# Minibinder design against a glycerophosphodiester phosphodiesterase family protein

The target was a glycerophosphodiester phosphodiesterase family protein from Gammaproteobacteria.

Target sequence: MNKILNALCLLATAGAWAAPQLIAHRGGTGDAPENTLPAIKLALENNAEAIWVTVQLSRDGVPVLYRSSDLSALTNSEGKVSSLTAAELAKVDAGWKWGDDSHPWRGKQATIPTLQSVLQQWPHTFFYI

Starting binder: QMPPVLLLVYDERDGTPRIYLITDDGPRLLARLPTLADARREFARLARAYGYTPATAPDGRPAWRHPPPQTRIDTFDQ

Backbone model:
Amino acid sequence: MNKILNALCLLATAGAWAAPQLIAHRGGTGDAPENTLPAIKLALENNAEAIWVTVQLSRDGVPVLYRSSDLSALTNSEGKVSSLTAAELAKVDAGWKWGDDSHPWRGKQATIPTLQSVLQQWPHTFFYI
Amino acid sequence: QMPPVLLLVYDERDGTPRIYLITDDGPRLLARLPTLADARREFARLARAYGYTPATAPDGRPAWRHPPPQTRIDTFDQ
């Protein structure tokens, strides 16, 4: 069984001096699709002290946030993250399969973000990568 | 304005680890290494040079902690 080797080192970005007590995993999954900008925003609004995200490389070598080995696990697309450019991934709906029958995140712009965009939007948030 | 962040990531297509510096201007590839062992050594060297300190992840794995914001050095050296 292959381990995910795409981001093997945890990096804590600039933040509080004390270790965080409340950590949102997979970019916050309780109320929004994992590893998306809405999930991170909601986790922070719900007082997460740190956000754990998963990084893979796009076809054009851009770090993006997605955990599963295949896009079909969570999205309206299929295949590997490495088969699409970051621009193509930005149009993939990572909220496609979230939720039970209602799929409340379909078409809500919960797409696959670049790591750069996440760090730019929250430059002082503590991230485990 | 984000602080620069070191990232070690594996390129699944060619099986090589890569080290990036993530900045406001985008990701900058710093190194491509032939093995994960080489990449971990180089990442540790870069992490120390950038002021990272050894840490432990919540799941117990070895990790590197990004340095805090540096106000004192801004007045000293640029």
């Amino acid at each position: 069984m292959n381990k995910i080797l795409n981001a093997l080192c945890l990096l804590a970005t600039a933040g509080a001096w004390a270790a965080p007590q409340l950590i949102a995993h997979r970019g916050g999954t309780g109320d929004a699709p994992e590893n998306t900008l809405p999930a991170i925003k909601l986790a922070l609004e719900n007082n997460a002290e740190a956000i754990w995200v998963t990084v893979q490389l796009s076809r054009d070598g851009v770090p993006v946030l997605y955990r599963s080995s295949d896009l079909s696990a969570l999205t309206n697309s299929e295949g590997k993250v490495s088969s699409l450019t970051a621009a193509e991934l930005a149009k993939v709906d990572a909220g496609w399969k979230w939720g039970d029958d209602s799929h409340p995140w379909r078409g809500k712009q919960a797409t696959i973000p670049t790591l750069q965009s996440v760090l730019q939007q929250w430059p002082h948030t503590f991230f485990y990568i | 304005q984000m602080p620069p962040v070191l990232l070690l990531v594996y390129d699944e297509r060619d099986g090589t680890p890569r080290i990036y510096l993530i900045t406001d201007d985008g990701p900058r590839l710093l190194a491509r290494l032939p093995t994960l062992a080489d990449a971990r050594r180089e990442f540790a060297r870069l992490a120390r040079a950038y002021g990272y300190t050894p840490a432990t992840a919540p799941d117990g794995r070895p990790a590197w902690r990004h340095p805090p914001p540096q106000t004192r050095i801004d007045t000293f050296d640029q």

All structures and effects on binding described here were computed predictions, not measurements.

## The binder's Pro68 loop and first strand

Round 1 made the edit P68T in a binder loop, where Pro68 had rested against target Trp17. Compared with the starting design, the variant was predicted to be a stronger binder, and it became the baseline. Thr68 made no lasting contact, but the pose shifted. The binder gave up contacts with target Leu5, Cys9 and Leu10, while its Arg72 and Asp74 reached target Phe126 and Tyr128 and its Glu12 hydrogen-bonded to target Ser82. Removing the rigid proline may have let the following segment settle along the target's last strand.

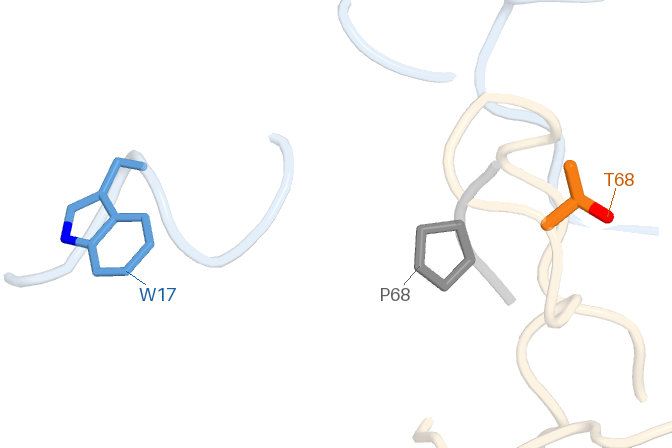
P68T near target Trp17, with the old side chain gray, the new one orange and target residues blue. Throughout, dashed lines are the polar contacts of just the one model drawn; the text counts only contacts that most of the models share.

Round 2 tried V5L in the binder's first strand, where Val5 touched target Leu119. When it was modeled, the complex was strongly destabilized. Leu5 still reached Leu119, but binder Leu7 lost target Val55. The site may suit a compact, beta-branched side chain better than a longer one.

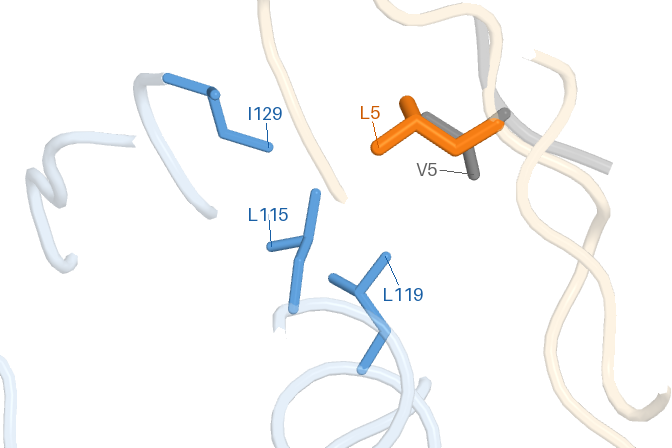
V5L with target Leu115, Leu119 and Ile129.

Round 3 tested L7A, shortening a binder side chain that lay against target Val55, Pro63 and Leu115. The computed verdict was a probable large impairment. Ala7 only grazed Leu115, the pose moved, and contacts with target Phe126 and Ile129 were lost elsewhere. A methyl group was probably too small to fill this hydrophobic site.

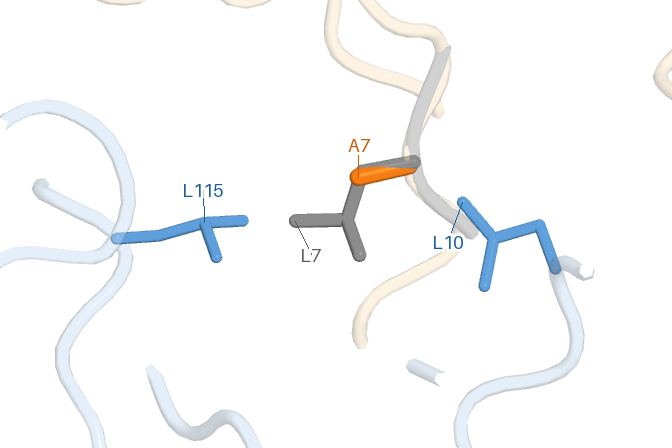
L7A with target Leu10 and Leu115, the old binder laid onto the new pose.

## Around target Leu57, Trp52 and Leu119

Round 4 combined Y20Q, R61Y, F76L and Q78V. Binder Tyr20 had touched target Leu57 and hydrogen-bonded to the Gly61 backbone, while Arg61 brushed target Trp52. Binder Phe76 had contacted target Trp52, Tyr128 and Ile129, sharing a backbone hydrogen bond with the last, and Gln78 had touched Ile129 and bonded to the target's Val53 backbone. Per the model, the set probably lowered affinity sharply. Gln20 kept the Gly61 bond but traded Leu57 for Pro63, the other three positions lost contact, and the pose shifted. No single edit could be blamed.

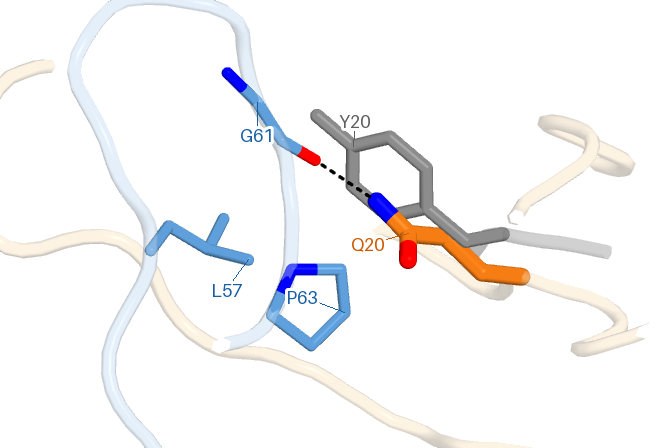
Y20Q with target Leu57, Gly61 and Pro63.

Round 5 brought together M2F, A39G, Q70D and T75V. In the binder, Met2 lay on target Leu119 and Gln120, Ala39 made no consistent contact, Gln70 touched and backbone-bonded to target His124, and Thr75 touched target Ile129. These edits gave an improved predicted affinity, and all four entered the baseline. Phe2 kept the same partners, Asp70 kept just the backbone bond, Val75 skimmed Ile129, and Gly39 stayed out of contact. The contacts did not explain the gain, and the credit belonged to the set.

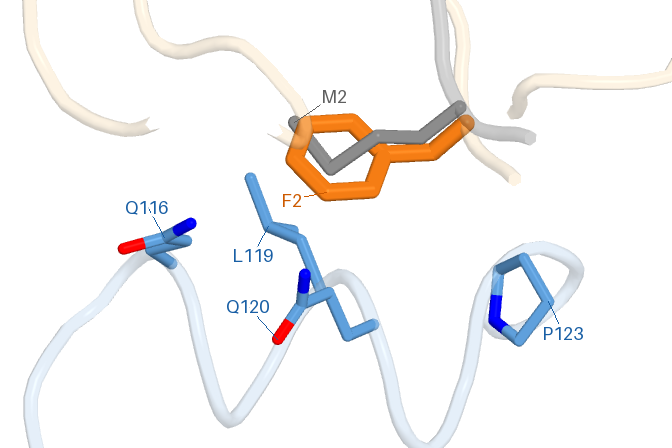
M2F with target Gln116, Leu119, Gln120 and Pro123.

Round 6 applied F2H, T23L, V75F and F76K. Binder Phe2 sat on target Leu119 and Gln120, Thr23 and Val75 grazed target Gln116 and Ile129 respectively, and Phe76 met target Trp52, Tyr128 and Ile129. Set against the baseline, the variant was predicted to be a much weaker binder. The pose shifted, His2 added target Pro123, and Leu23 and Phe75 remained marginal. Lys76 kept Trp52 and the backbone bond to Ile129 but lost the other side-chain contacts. Putting polar groups on two largely hydrophobic patches may have been costly, though neither edit was isolated.

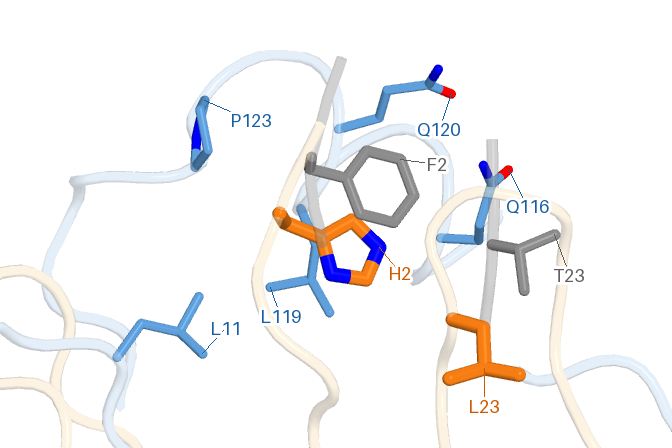
F2H and T23L with target Leu11, Gln116, Leu119, Gln120 and Pro123.

Round 7 made the single edit F2P, replacing the binder ring that covered target Leu119 and Gln120. The modeled complex was markedly destabilized. Pro2 touched Gln120 and Pro123 but no longer Leu119, suggesting that it lacked the reach to cover that hydrophobic residue.

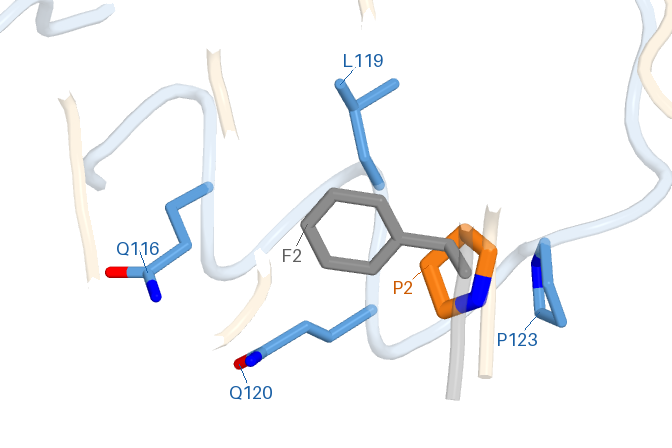
F2P with target Gln116, Leu119, Gln120 and Pro123.

Round 8 tried R61Y alone, at a binder strand position that only brushed target Trp52. The prediction was a probable impairment. Tyr61 found no stable partner, and binder Asp59 also lost Trp52, while Val9 and Tyr20 lost target Val55 and Pro63. The cost seemed indirect, perhaps from the ring disturbing its neighbors.

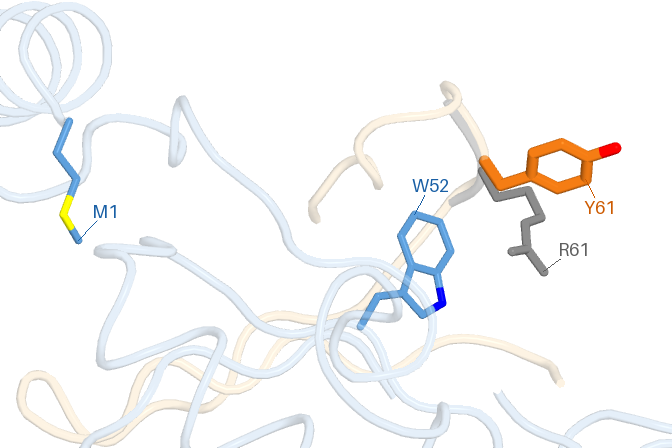
R61Y with target Met1 and Trp52.

## The target's Leu115–Gln120 helix and Lys80–Ser82 patch

Round 9 tested L7R, where binder Leu7 nestled against target Pro63 and Leu115. According to the model, it probably reduced affinity severely. The variant could not be placed reliably on the target, plausibly because a long, charged side chain did not belong in this nonpolar site. Together with L7A, this suggested that both size and hydrophobicity mattered here.

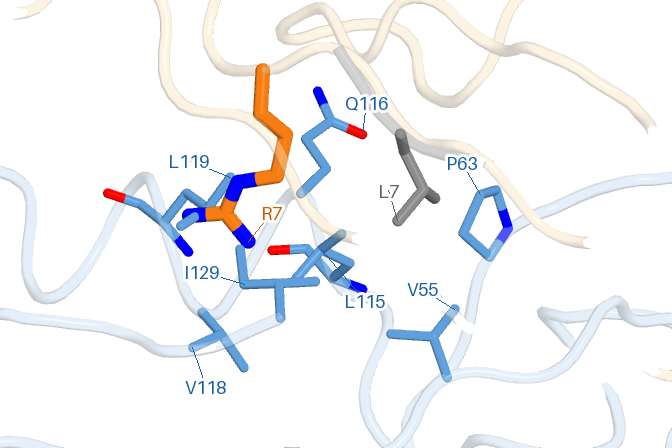
L7R laid onto the earlier design's pose, with target Val55, Pro63, Leu115, Gln116, Val118, Leu119 and Ile129.

Round 10 made F2L at the binder's contact with target Leu119 and Gln120. Predicted affinity was conserved, and the baseline kept Phe2. Leu2 held both partners, so a sizeable aliphatic side chain could apparently stand in for the ring.

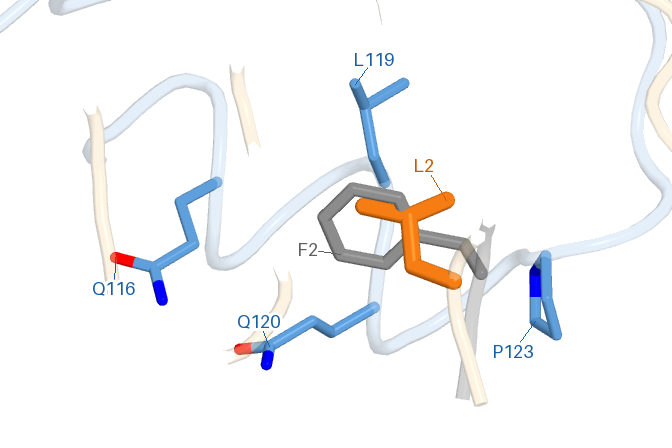
F2L with target Gln116, Leu119, Gln120 and Pro123.

Round 11 introduced E12W in a binder loop, where Glu12 touched target Lys80 and Ser82 and hydrogen-bonded to the serine. The variant was expected to bind far more weakly than the baseline. Trp12 made no persistent contact. The bulky, neutral indole probably could replace neither the carboxylate's hydrogen bond nor its favorable charge beside the lysine.

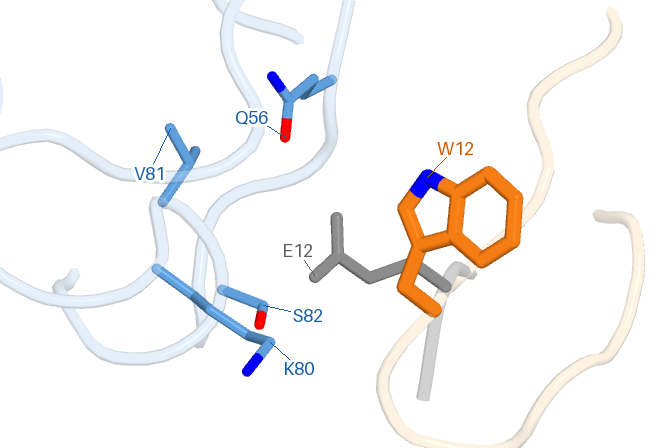
E12W with target Gln56, Lys80, Val81 and Ser82.

Round 12 tried V5D, at the binder valine that touched target Leu119. When it was modeled, the complex was greatly destabilized, and no dependable binding arrangement emerged. Aspartate would put a charge against a leucine and is also a poor strand former. Since V5L had fared badly too, the position seemed sensitive to shape as well as polarity.

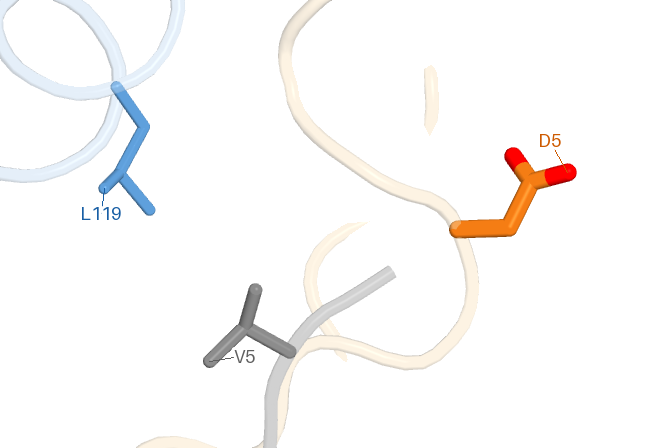
V5D laid onto the earlier design's pose, with target Leu119.

## The target's last strand and the binder's periphery

Round 13 combined R18S, A63V, H66R and D74E. Binder Arg18 lay on target Leu57, while Ala63 and His66 had no regular partners. Binder Asp74 touched target Phe126 and Tyr128 and formed backbone hydrogen bonds with Phe127 and Ile129. The computed result was a probable impairment. Glu74 preserved all those interactions, Val63 and Arg66 stayed out of contact, and Ser18 scarcely reached Leu57. Thinner coverage there may have contributed, as may binder Leu7 losing target Leu115, but the edits were not separated.

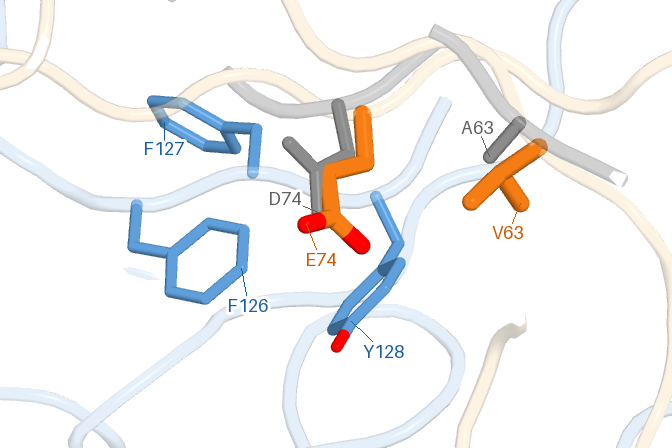
D74E and A63V with target Phe126, Phe127 and Tyr128.

Round 14 tested F2Y, adding a hydroxyl to the binder ring on target Leu119 and Gln120. Per the model, it probably lowered affinity. Tyr2 kept both partners, so the local contacts offered no clear explanation, although binder Tyr20 lost target Pro63. A preference for a wholly nonpolar side chain with enough reach would fit the phenylalanine, leucine, proline and tyrosine results.

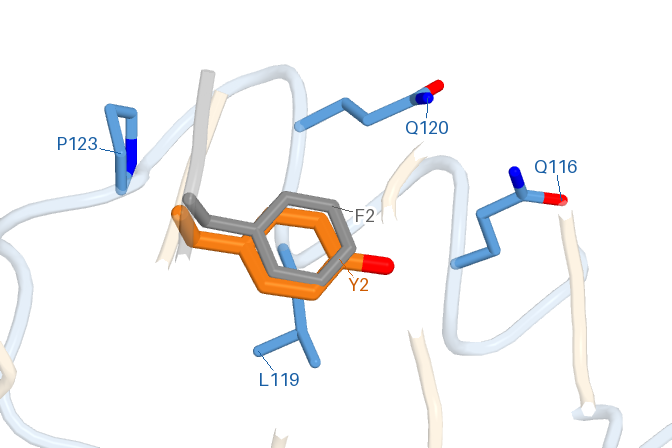
F2Y with target Gln116, Leu119, Gln120 and Pro123.

Round 15 made L36P in the binder's helix, where Leu36 had no sustained contact with the target in the baseline. The edit gave an improved predicted affinity and was carried forward. Pro36 made no contact either, and the only interface change was looser contact between binder Glu12 and target Ser82. The contacts did not account for the gain, which may have arisen within the binder's own fold.

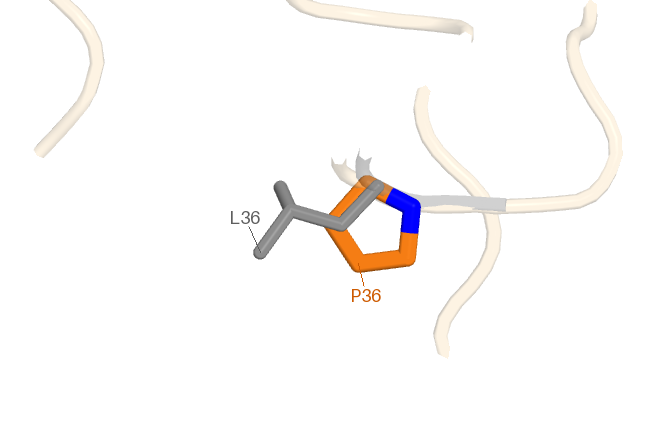
L36P, with no target residue close enough to be drawn.

## Target Trp52, Tyr128 and Ile129

Round 16 tried F76L alone. Binder Phe76 touched target Trp52, Tyr128 and Ile129 and shared a backbone hydrogen bond with Ile129. The variant was predicted to bind about as well as the baseline, which stayed unchanged. Leu76 kept all of these but Tyr128, while binder Gln78 let go of target Val53 and Ile129. The lost contacts appeared dispensable.

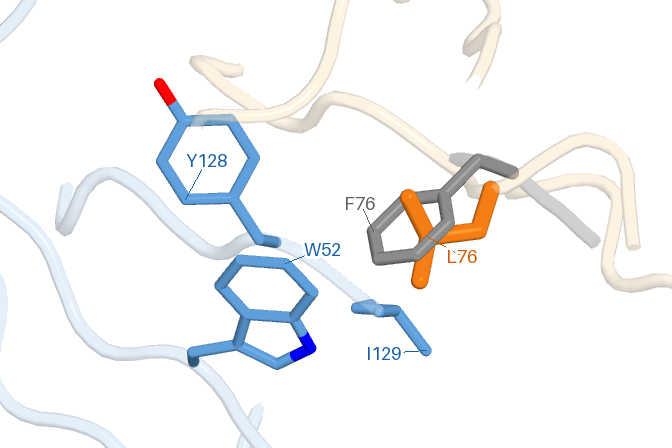
F76L with target Trp52, Tyr128 and Ile129.

Round 17 applied D11M, Y20P, P58M and I73R. In the binder, Asp11 grazed target Leu57, and Tyr20 touched target Leu57 and Pro63 and bonded to the Gly61 backbone. Binder Pro58 sat against target Ile23, Trp52 and Tyr128, and Ile73 against target Ile129. The modeled complex was severely destabilized, with no trustworthy placement of the binder. A proline within a strand, a charge beside Ile129 and the loss of Pro58's compact ring were all plausible causes, and could not be told apart.

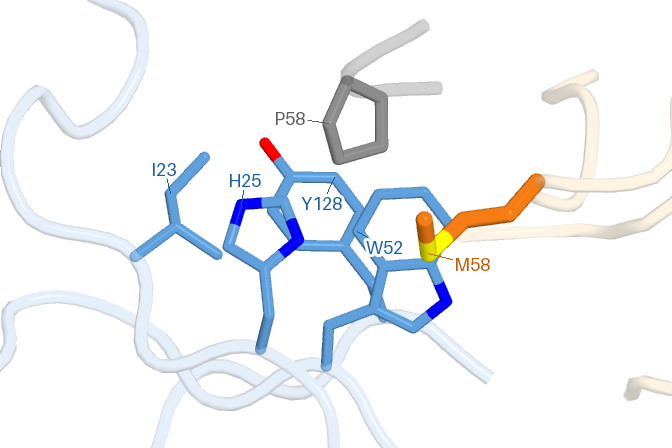
P58M laid onto the earlier design's pose, with target Ile23, His25, Trp52 and Tyr128.

Round 18 made F76M, again replacing the binder ring that met target Trp52, Tyr128 and Ile129. The prediction was a probable wash, and the baseline kept Phe76. Met76 held all three partners and the backbone bond, though binder Gln78 again lost its contacts. Aromaticity seemed unnecessary here, provided the side chain was hydrophobic and fairly large.

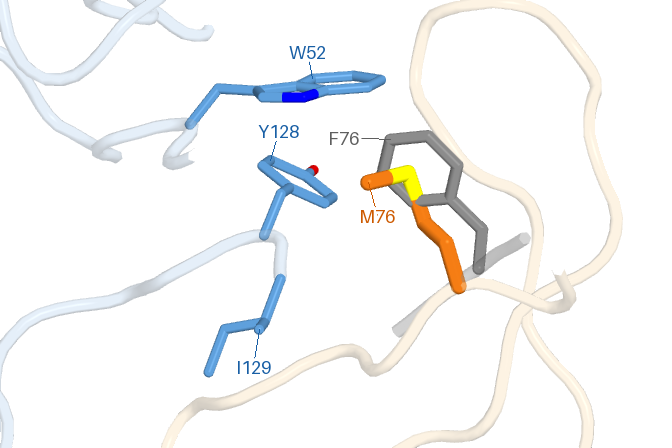
F76M with target Trp52, Tyr128 and Ile129.

## What the target wants from a binder

The best design was the baseline set in round 15, carrying M2F, L36P, A39G, P68T, Q70D and T75V. It was predicted to bind far better than the starting design, with a confidently modeled interface.

Final binder: QFPPVLLLVYDERDGTPRIYLITDDGPRLLARLPTPADGRREFARLARAYGYTPATAPDGRPAWRHPTPDTRIDVFDQ

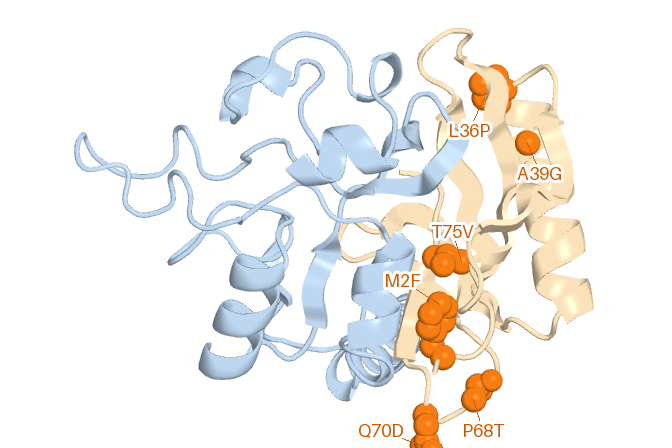
The whole final complex, with the target pale blue, the binder pale orange and side chains that differ from the start as orange spheres.

The predictions favored well-fitted hydrophobic side chains at the start of the binder: phenylalanine or leucine at position 2 and valine at 5 against target Leu119, and leucine at 7 against target Pro63 and Leu115. They also favored glutamate at binder position 12, beside target Lys80 and Ser82.

In the final model, binder residues 72 to 76 paired through backbone hydrogen bonds with target Phe127 and Ile129, and phenylalanine, leucine and methionine served about equally at 76. Binder Tyr20 covered target Leu57 and Pro63, and Pro58 met target Ile23, Trp52 and Tyr128. Both looked worth keeping, although they were only edited in groups. Threonine at 68 and proline at 36 were favored without touching the target.

The predictions argued against charge at binder positions 5 and 7, enlarging Val5 to leucine, shrinking Leu7, proline or tyrosine at 2, tryptophan at 12 and tyrosine at 61.